Q: The target is uridine kinase from Microbacterium, possibly a single domain of it.

Target sequence: MRDTSATAVFDALVADITQHYGRGRILVAIEGPSAEATARFADDLAGAIRAQGRSANRASAHGDAYRPDEDDTALRATLAEFRKEDGDGYLLVDGRFLLSPRLRGAWHFRVWLEGDVPLSPESYAEQVKYVRDEAPRGQADAIYDVTTPDGPKRIWSDSC

Starting binder sequence: PPSEEELDALVRRAMEDGGAFELDDEEAREARPEVRREAAKAVRRFPDISLEELYGVARKFVEIVLDEARRRRAARR

Predicted starting complex, target first:
Amino acid sequence: MRDTSATAVFDALVADITQHYGRGRILVAIEGPSAEATARFADDLAGAIRAQGRSANRASAHGDAYRPDEDDTALRATLAEFRKEDGDGYLLVDGRFLLSPRLRGAWHFRVWLEGDVPLSPESYAEQVKYVRDEAPRGQADAIYDVTTPDGPKRIWSDSC
Amino acid sequence: PPSEEELDALVRRAMEDGGAFELDDEEAREARPEVRREAAKAVRRFPDISLEELYGVARKFVEIVLDEARRRRAARR
Repeated sequence: MRDTSATAVFDALVADITQHYGRGRILVAIEGPSAEATARFADDLAGAIRAQGRSANRASAHGDAYRPDEDDTALRATLAEFRKEDGDGYLLVDGRFLLSPRLRGAWHFRVWLEGDVPLSPESYAEQVKYVRDEAPRGQADAIYDVTTPDGPKRIWSDSC
Repeated sequence: PPSEEELDALVRRAMEDGGAFELDDEEAREARPEVRREAAKAVRRFPDISLEELYGVARKFVEIVLDEARRRRAARR
């Protein structure tokens, strides 16, 4: 059951996003290694955006293994189609490896999800490698611990 | 869950199979405890992990330490 604190978390995130990205066709990445937890976060964020009378669309781009030379043709086509539509709106893409070097420049706003989420041992090891290789967490505009999906917790990291 | 002896043997096998021969003696001495630590973390995170699954995880960590060693050598040039 969703509680009031979760609603406040997503309302605050919407405020952060809209402060700088209030008009146009806005691309938001929501990255985490668990498809279920990451999609849930993206759905809740879309709901919070829509509750303010704003348009929010959803797409997904998950994968099992990180490939640094992948061309991302299908994802890039989805982003291009959204960008060419008229009117203000948000496209929220939940997925994995979205903050990789080849994709990190595509987003207006980047969310990183972490925490004790369900993973297979193989998926866990892939996550460790990706994080150590690419440092995607440092590319995020917002970071959340989603160990408790009903109560995501914002994490504030220091900058150097 | 594997015994300490089983874990040590599994890590040694993963190092050998994963290409640890590419490491010099100092690099190998530093890398083996790291792979073992990460494998032990995986056992704690996944209490029902099979030895086959754990071997796969260990092989991925060997990949990680080899890649890091290659990057360190490149940076010293």

All structures and binding outcomes here are computed predictions, not laboratory measurements.

The first mutant is K41Q, in binder helix 2, where Lys41 grazes target Tyr124. Is the prediction stronger binding, weaker binding or no change?

A: Weaker binding is predicted. Gln41 still grazes Tyr124, but binder Lys60 loses its packing against target Lys129, and binder Ile64 against target Val128 and Arg132. The cost may lie in that loosening of helix 3.

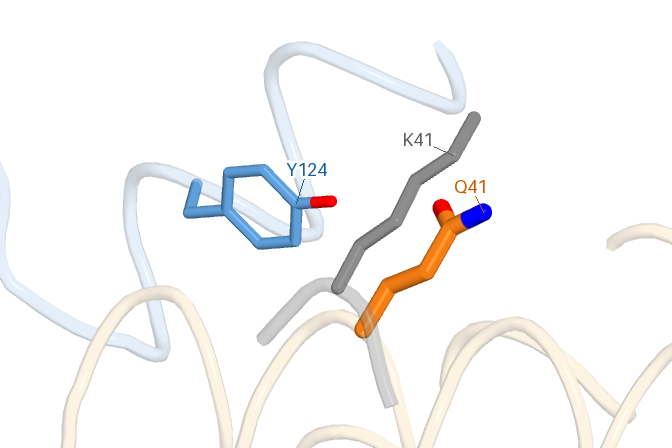
K41Q beside target Tyr124, with the old side chain gray, the new one orange and target residues blue. Only one of the repeated predictions is pictured each time, with dashes for its possible hydrogen bonds; the text goes by what most predictions agree on, which may be fewer bonds.

Q: Binder Phe46, in a loop, rests against target Leu119, Ser120, Pro121 and Tyr124. Does F46M enhance predicted affinity over the working design, the best so far?

A: No, it is greatly diminished, and no reliable bound arrangement emerges. Flexible methionine probably cannot replace a flat ring against proline and tyrosine.

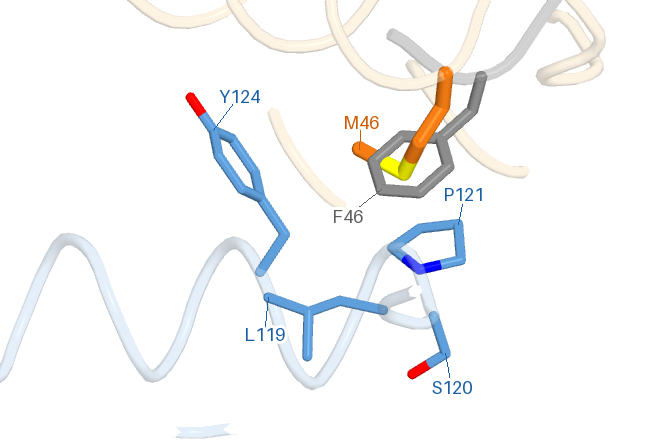
F46M with target Leu119, Ser120, Pro121 and Tyr124.

Q: What consequence does F46V have at that same patch?

A: Predicted binding becomes far weaker, again without a trustworthy complex. Valine is hydrophobic but likely too short to cover the patch.

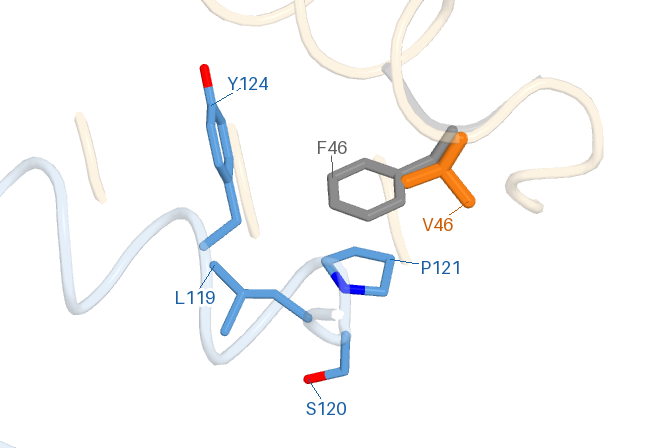
F46V laid onto the earlier design's pose, with target Leu119, Ser120, Pro121 and Tyr124.

Q: Binder Val65, in helix 3, has no consistent target contact. Is V65L stronger, weaker or unchanged?

A: Weaker, by prediction. Leu65 brushes target Arg132, and binder Arg45 gains packing on target Asp116. However, binder Val57 and Lys60 lose packing on target Ala125 and Lys129, and binder Glu68 nears the like-charged target Asp133. The extra bulk may nudge helix 3 out of place.

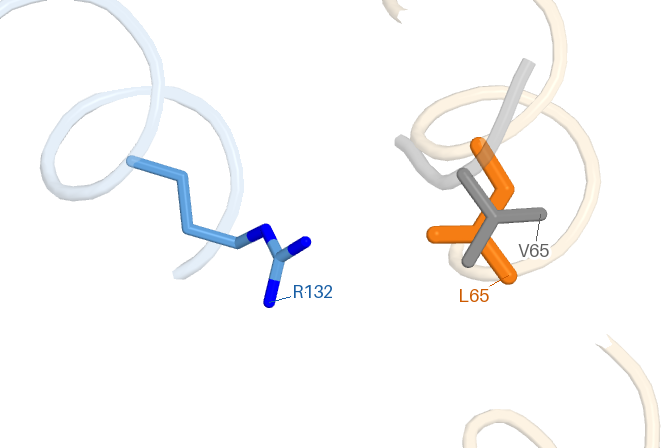
V65L with target Arg132.

Q: Binder Arg45, in helix 2, forms a salt bridge with target Asp116 and a hydrogen bond to the backbone of target Val117. Does R45F improve affinity?

A: No, predicted affinity falls. Phe45 lies against target Val117 and Tyr124, and neighboring binder residues gain contacts with target Tyr124 and Pro118. Those gains apparently cannot repay the lost polar bonds and reduced packing along binder helix 3.

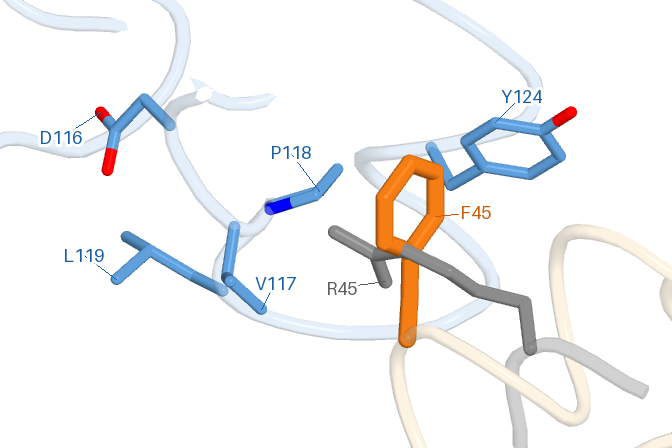
R45F with target Asp116, Val117, Pro118, Leu119 and Tyr124.

Q: Binder Lys60, in helix 3, lies against target Ala125 and Lys129 and pairs with target Glu126. What does K60I do to binding?

A: Predicted binding becomes stronger, and K60I joins the working design. Ile60 packs against all three residues, and binder Phe61 now reaches target Ala125. Snug nonpolar contact, perhaps with relief from placing lysine beside lysine, seems to outweigh the salt bridge.

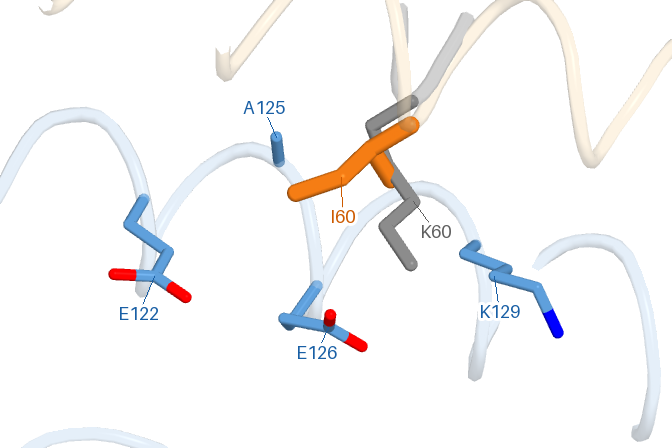
K60I with target Glu122, Ala125, Glu126 and Lys129.

Q: Next door, binder Phe61 contacts target Ala125 and Val128. Is F61W a gain, a loss or neither?

A: A large predicted loss. Trp61 keeps Val128 but leaves Ala125. New contacts form with target Glu122 and Tyr124, while binder Arg45 loses its backbone hydrogen bond, and binder Phe46 and Ile64 leave target Leu119 and Val128. The bigger ring probably shifts the whole interface.

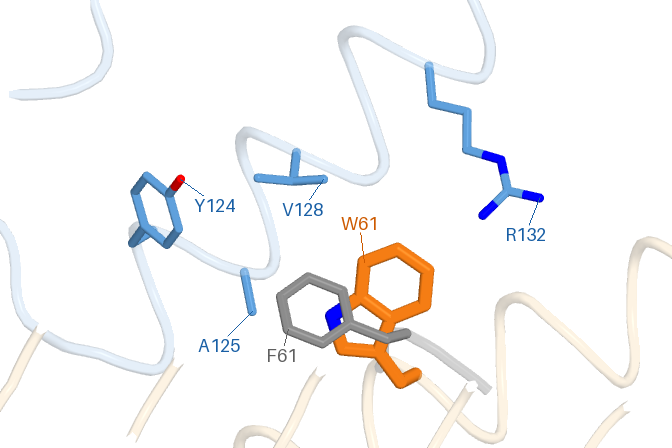
F61W with target Tyr124, Ala125, Val128 and Arg132.

Q: Binder Glu53, in helix 3, only skims target Pro121 in the working design. Does E53T enhance affinity?

A: No, predicted affinity drops sharply, although Thr53 sits more fully against Pro121. The contacts do not explain this.

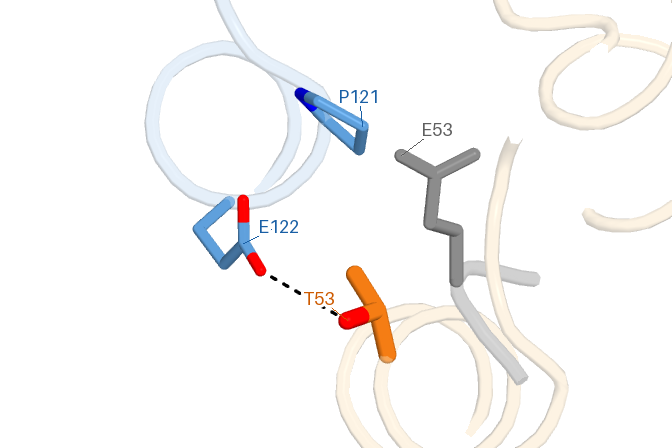
E53T with target Pro121 and Glu122.

Q: Binder Glu38, in helix 2, lightly touches target Val128 and Arg132. How does E38L affect binding?

A: Predicted binding strengthens, so E38L is carried forward with K60I. Leu38 touches the same residues just as lightly, while binder Arg45 gains packing against target Tyr124. Leucine may suit the edge of the nonpolar Val128 patch better than a charged group does.

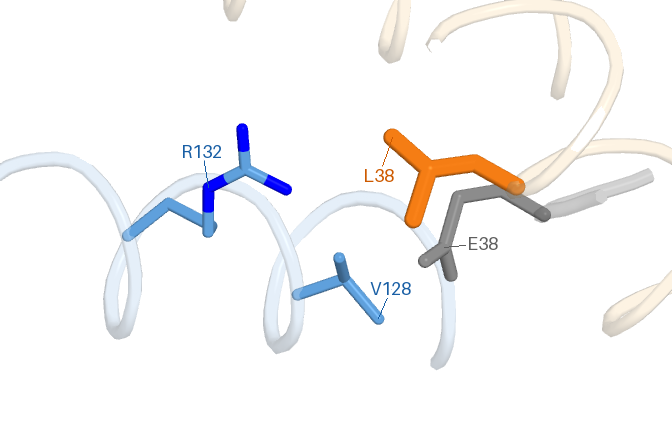
E38L with target Val128 and Arg132.

Q: Binder Phe46 still covers target Leu119, Ser120, Pro121 and Tyr124. On this updated design, is F46V stronger, weaker or unchanged?

A: Far weaker in the prediction, with no dependable binding arrangement. The substitutions gained elsewhere apparently cannot compensate for the missing ring.

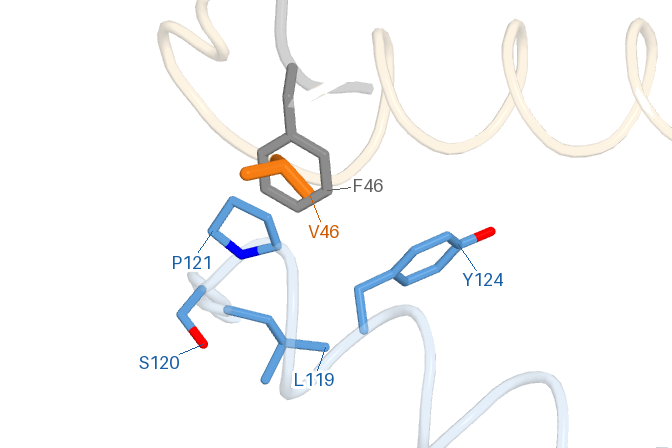
F46V with target Leu119, Ser120, Pro121 and Tyr124.

Q: Binder Glu30, in helix 2, makes no lasting target contact. Does E30R raise affinity?

A: No, predicted affinity is comparable, and the working design stays. Arg30 also remains clear of the target, which likely explains why reversing the charge matters little.

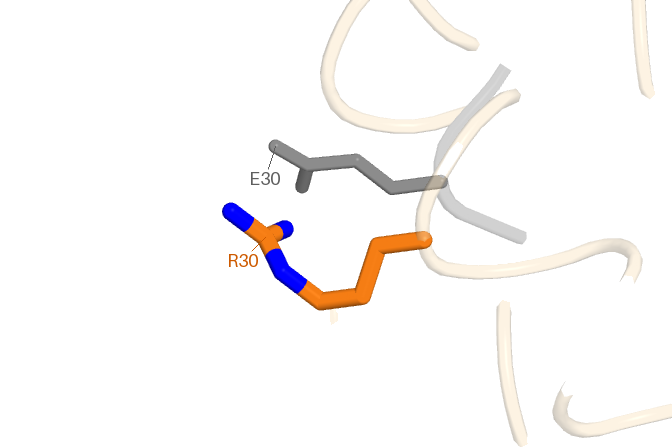
E30R, with no target residue close enough to be drawn.

Q: Binder Glu34, also in helix 2, forms a salt bridge with target Arg132. What follows from E34L?

A: Predicted binding is about the same, and the substitution is not kept. Leu34 leans on Arg132, and binder Arg37 no longer sits near that like charge. These changes may offset the lost bridge.

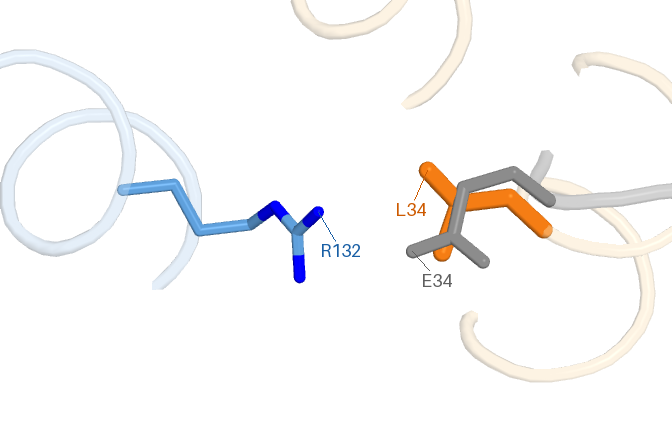
E34L with target Arg132.

Q: Binder Glu63, in helix 3, rests against target Lys129. Does E63W bind more strongly, more weakly or the same?

A: Much more weakly, the prediction says. Trp63 still contacts Lys129, but binder Asp67 loses its salt bridge to it. The bulky ring probably disturbs that pairing while removing a helpful negative charge.

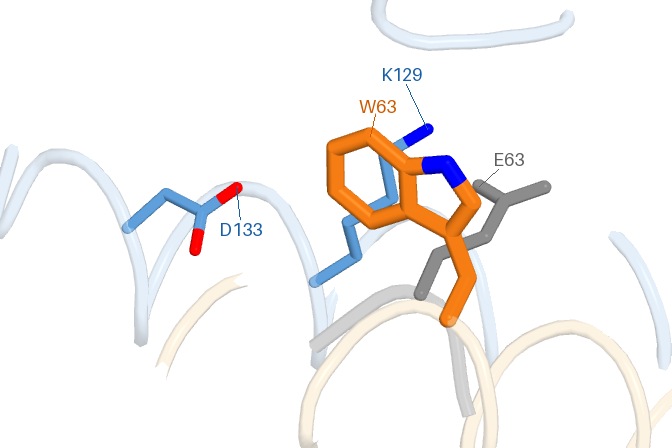
E63W with target Lys129 and Asp133.

Q: Binder Ile60 contacts target Ala125, Glu126 and Lys129. Does I60S enhance affinity?

A: No, predicted affinity is diminished. Ser60 merely grazes Ala125, and binder Glu63 loses its packing on Lys129. This suggests that isoleucine helps by supplying nonpolar bulk, beyond simply removing lysine's charge.

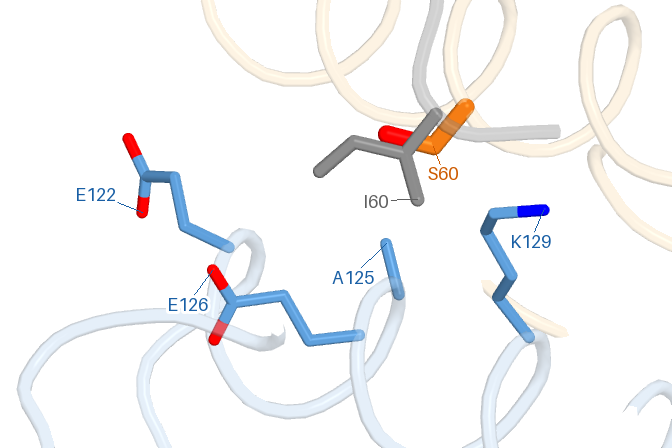
I60S with target Glu122, Ala125, Glu126 and Lys129.

Q: What consequence does F61H have, where binder Phe61 meets target Ala125 and Val128?

A: Predicted binding becomes far weaker, and no convincing complex forms. Histidine's smaller, polar ring is probably a poor partner for these nonpolar side chains.

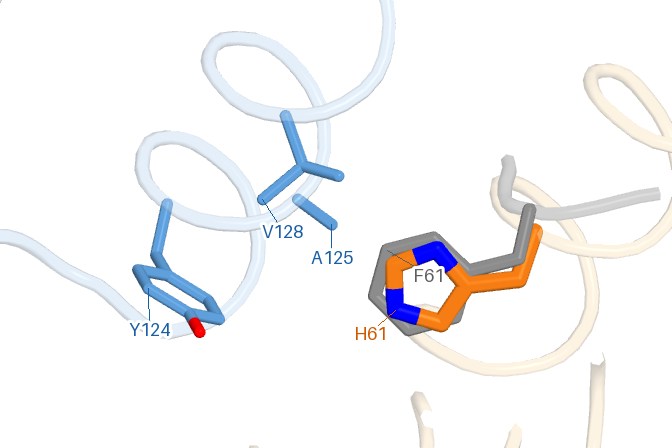
F61H with target Tyr124, Ala125 and Val128.

Q: Binder Arg71, in helix 3, forms a salt bridge with target Asp133. Is R71Y stronger, weaker or unchanged?

A: Essentially unchanged in the prediction, so Arg71 stays. Tyr71 makes no consistent target contact, suggesting that this peripheral bridge contributes little.

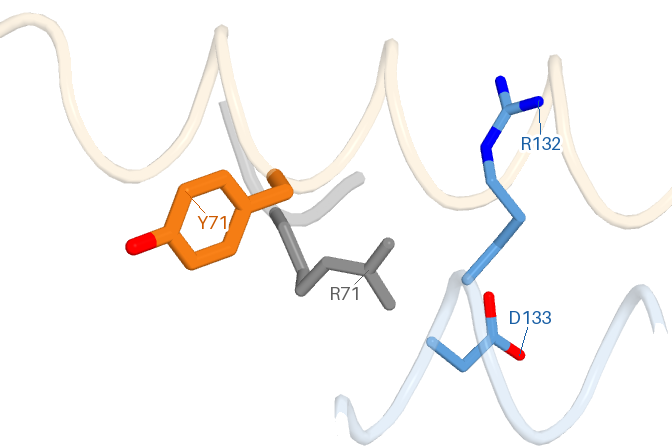
R71Y with target Arg132 and Asp133.

Q: Does F61L improve on binder Phe61's fit against target Ala125 and Val128?

A: No, predicted affinity is greatly diminished. Leu61 only brushes Val128, and binder Glu63 loses its packing on target Lys129. Given the tryptophan and histidine mutants, this site seems to need phenylalanine's size and shape as well as its nonpolar character.

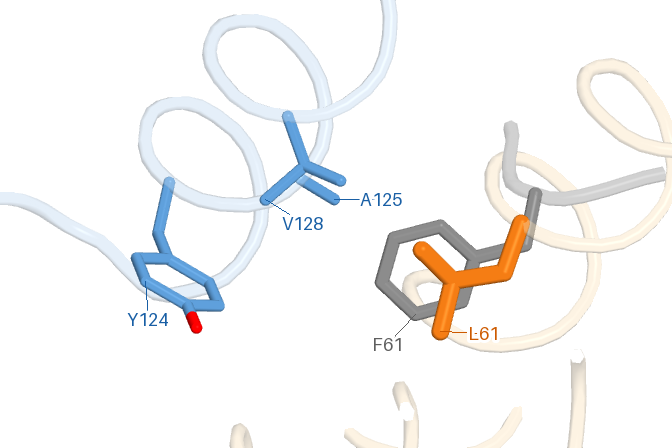
F61L with target Tyr124, Ala125 and Val128.

Q: What does F46W do, where binder Phe46 spans target Leu119, Ser120, Pro121 and Tyr124?

A: Predicted binding is about the same, and Phe46 stays. Trp46 keeps Ser120, Pro121 and Tyr124 but gives up Leu119, while binder Arg45 loses its packing on Tyr124. A broad aromatic face seems to be what methionine and valine lack.

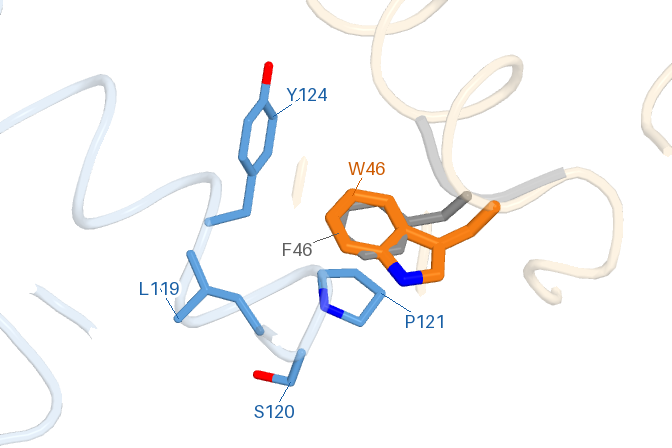
F46W with target Leu119, Ser120, Pro121 and Tyr124.

Q: Binder Ala42, in helix 2, just reaches target Tyr124. Is A42R stronger, weaker or unchanged?

A: Far weaker by prediction, with no credible bound arrangement. There is probably too little room for a long, charged side chain.

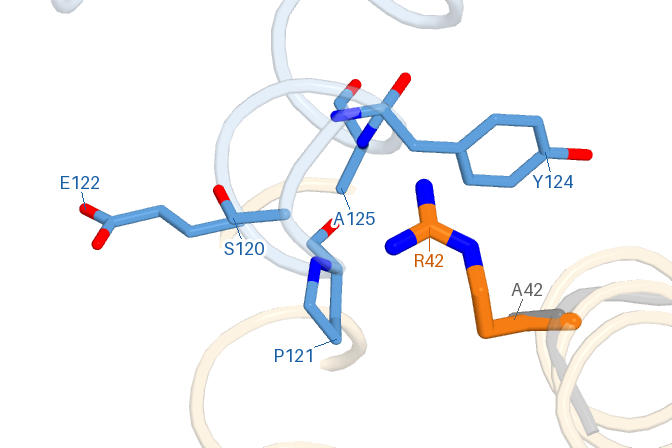
A42R laid onto the earlier design's pose, with target Ser120, Pro121, Glu122, Tyr124 and Ala125.

Q: Which design is best overall?

A: The one carrying K60I and E38L. It is predicted to bind far better than the starting design, with a confidently modelled interface.

Final sequence: PPSEEELDALVRRAMEDGGAFELDDEEAREARPEVRRLAAKAVRRFPDISLEELYGVARIFVEIVLDEARRRRAARR

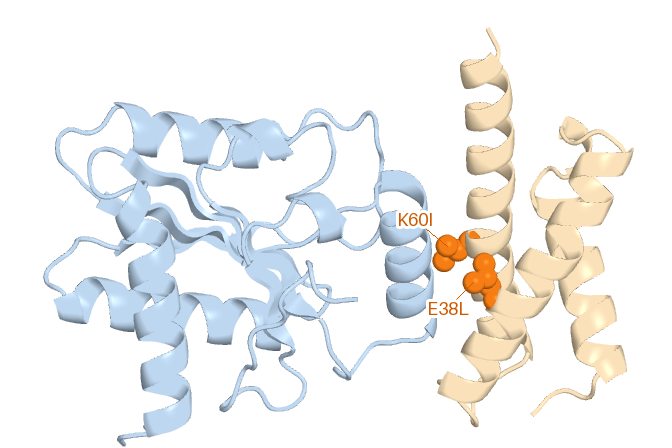
The final complex, with the target pale blue, the binder pale orange and the side chains that differ from the start as orange spheres.

Q: What does this target want from a binder?

A: The predictions favor close nonpolar packing along the target helix from Pro121 to Arg132. Binder position 46 needs a broad aromatic ring, phenylalanine or tryptophan, over target Pro121 and Tyr124. Binder position 61 is stricter, accepting only phenylalanine among the residues tried against target Ala125 and Val128. Isoleucine at binder position 60 and leucine at 38 improve predicted binding, while binder Ile49, Val57 and Ile64 complete the modelled surface.

Around that core, the predictions favor keeping binder Arg45 for target Asp116 and the Val117 backbone, and the acidic binder Glu63 and Asp67 beside target Lys129. Binder Lys41 and Glu53 are also best retained despite their light contacts, whereas positions 30, 34 and 71 tolerate the substitutions tried. The changes to avoid are losing the ring at binder position 46, replacing Phe61, shrinking Ile60, and adding bulk at 42, 63 or 65.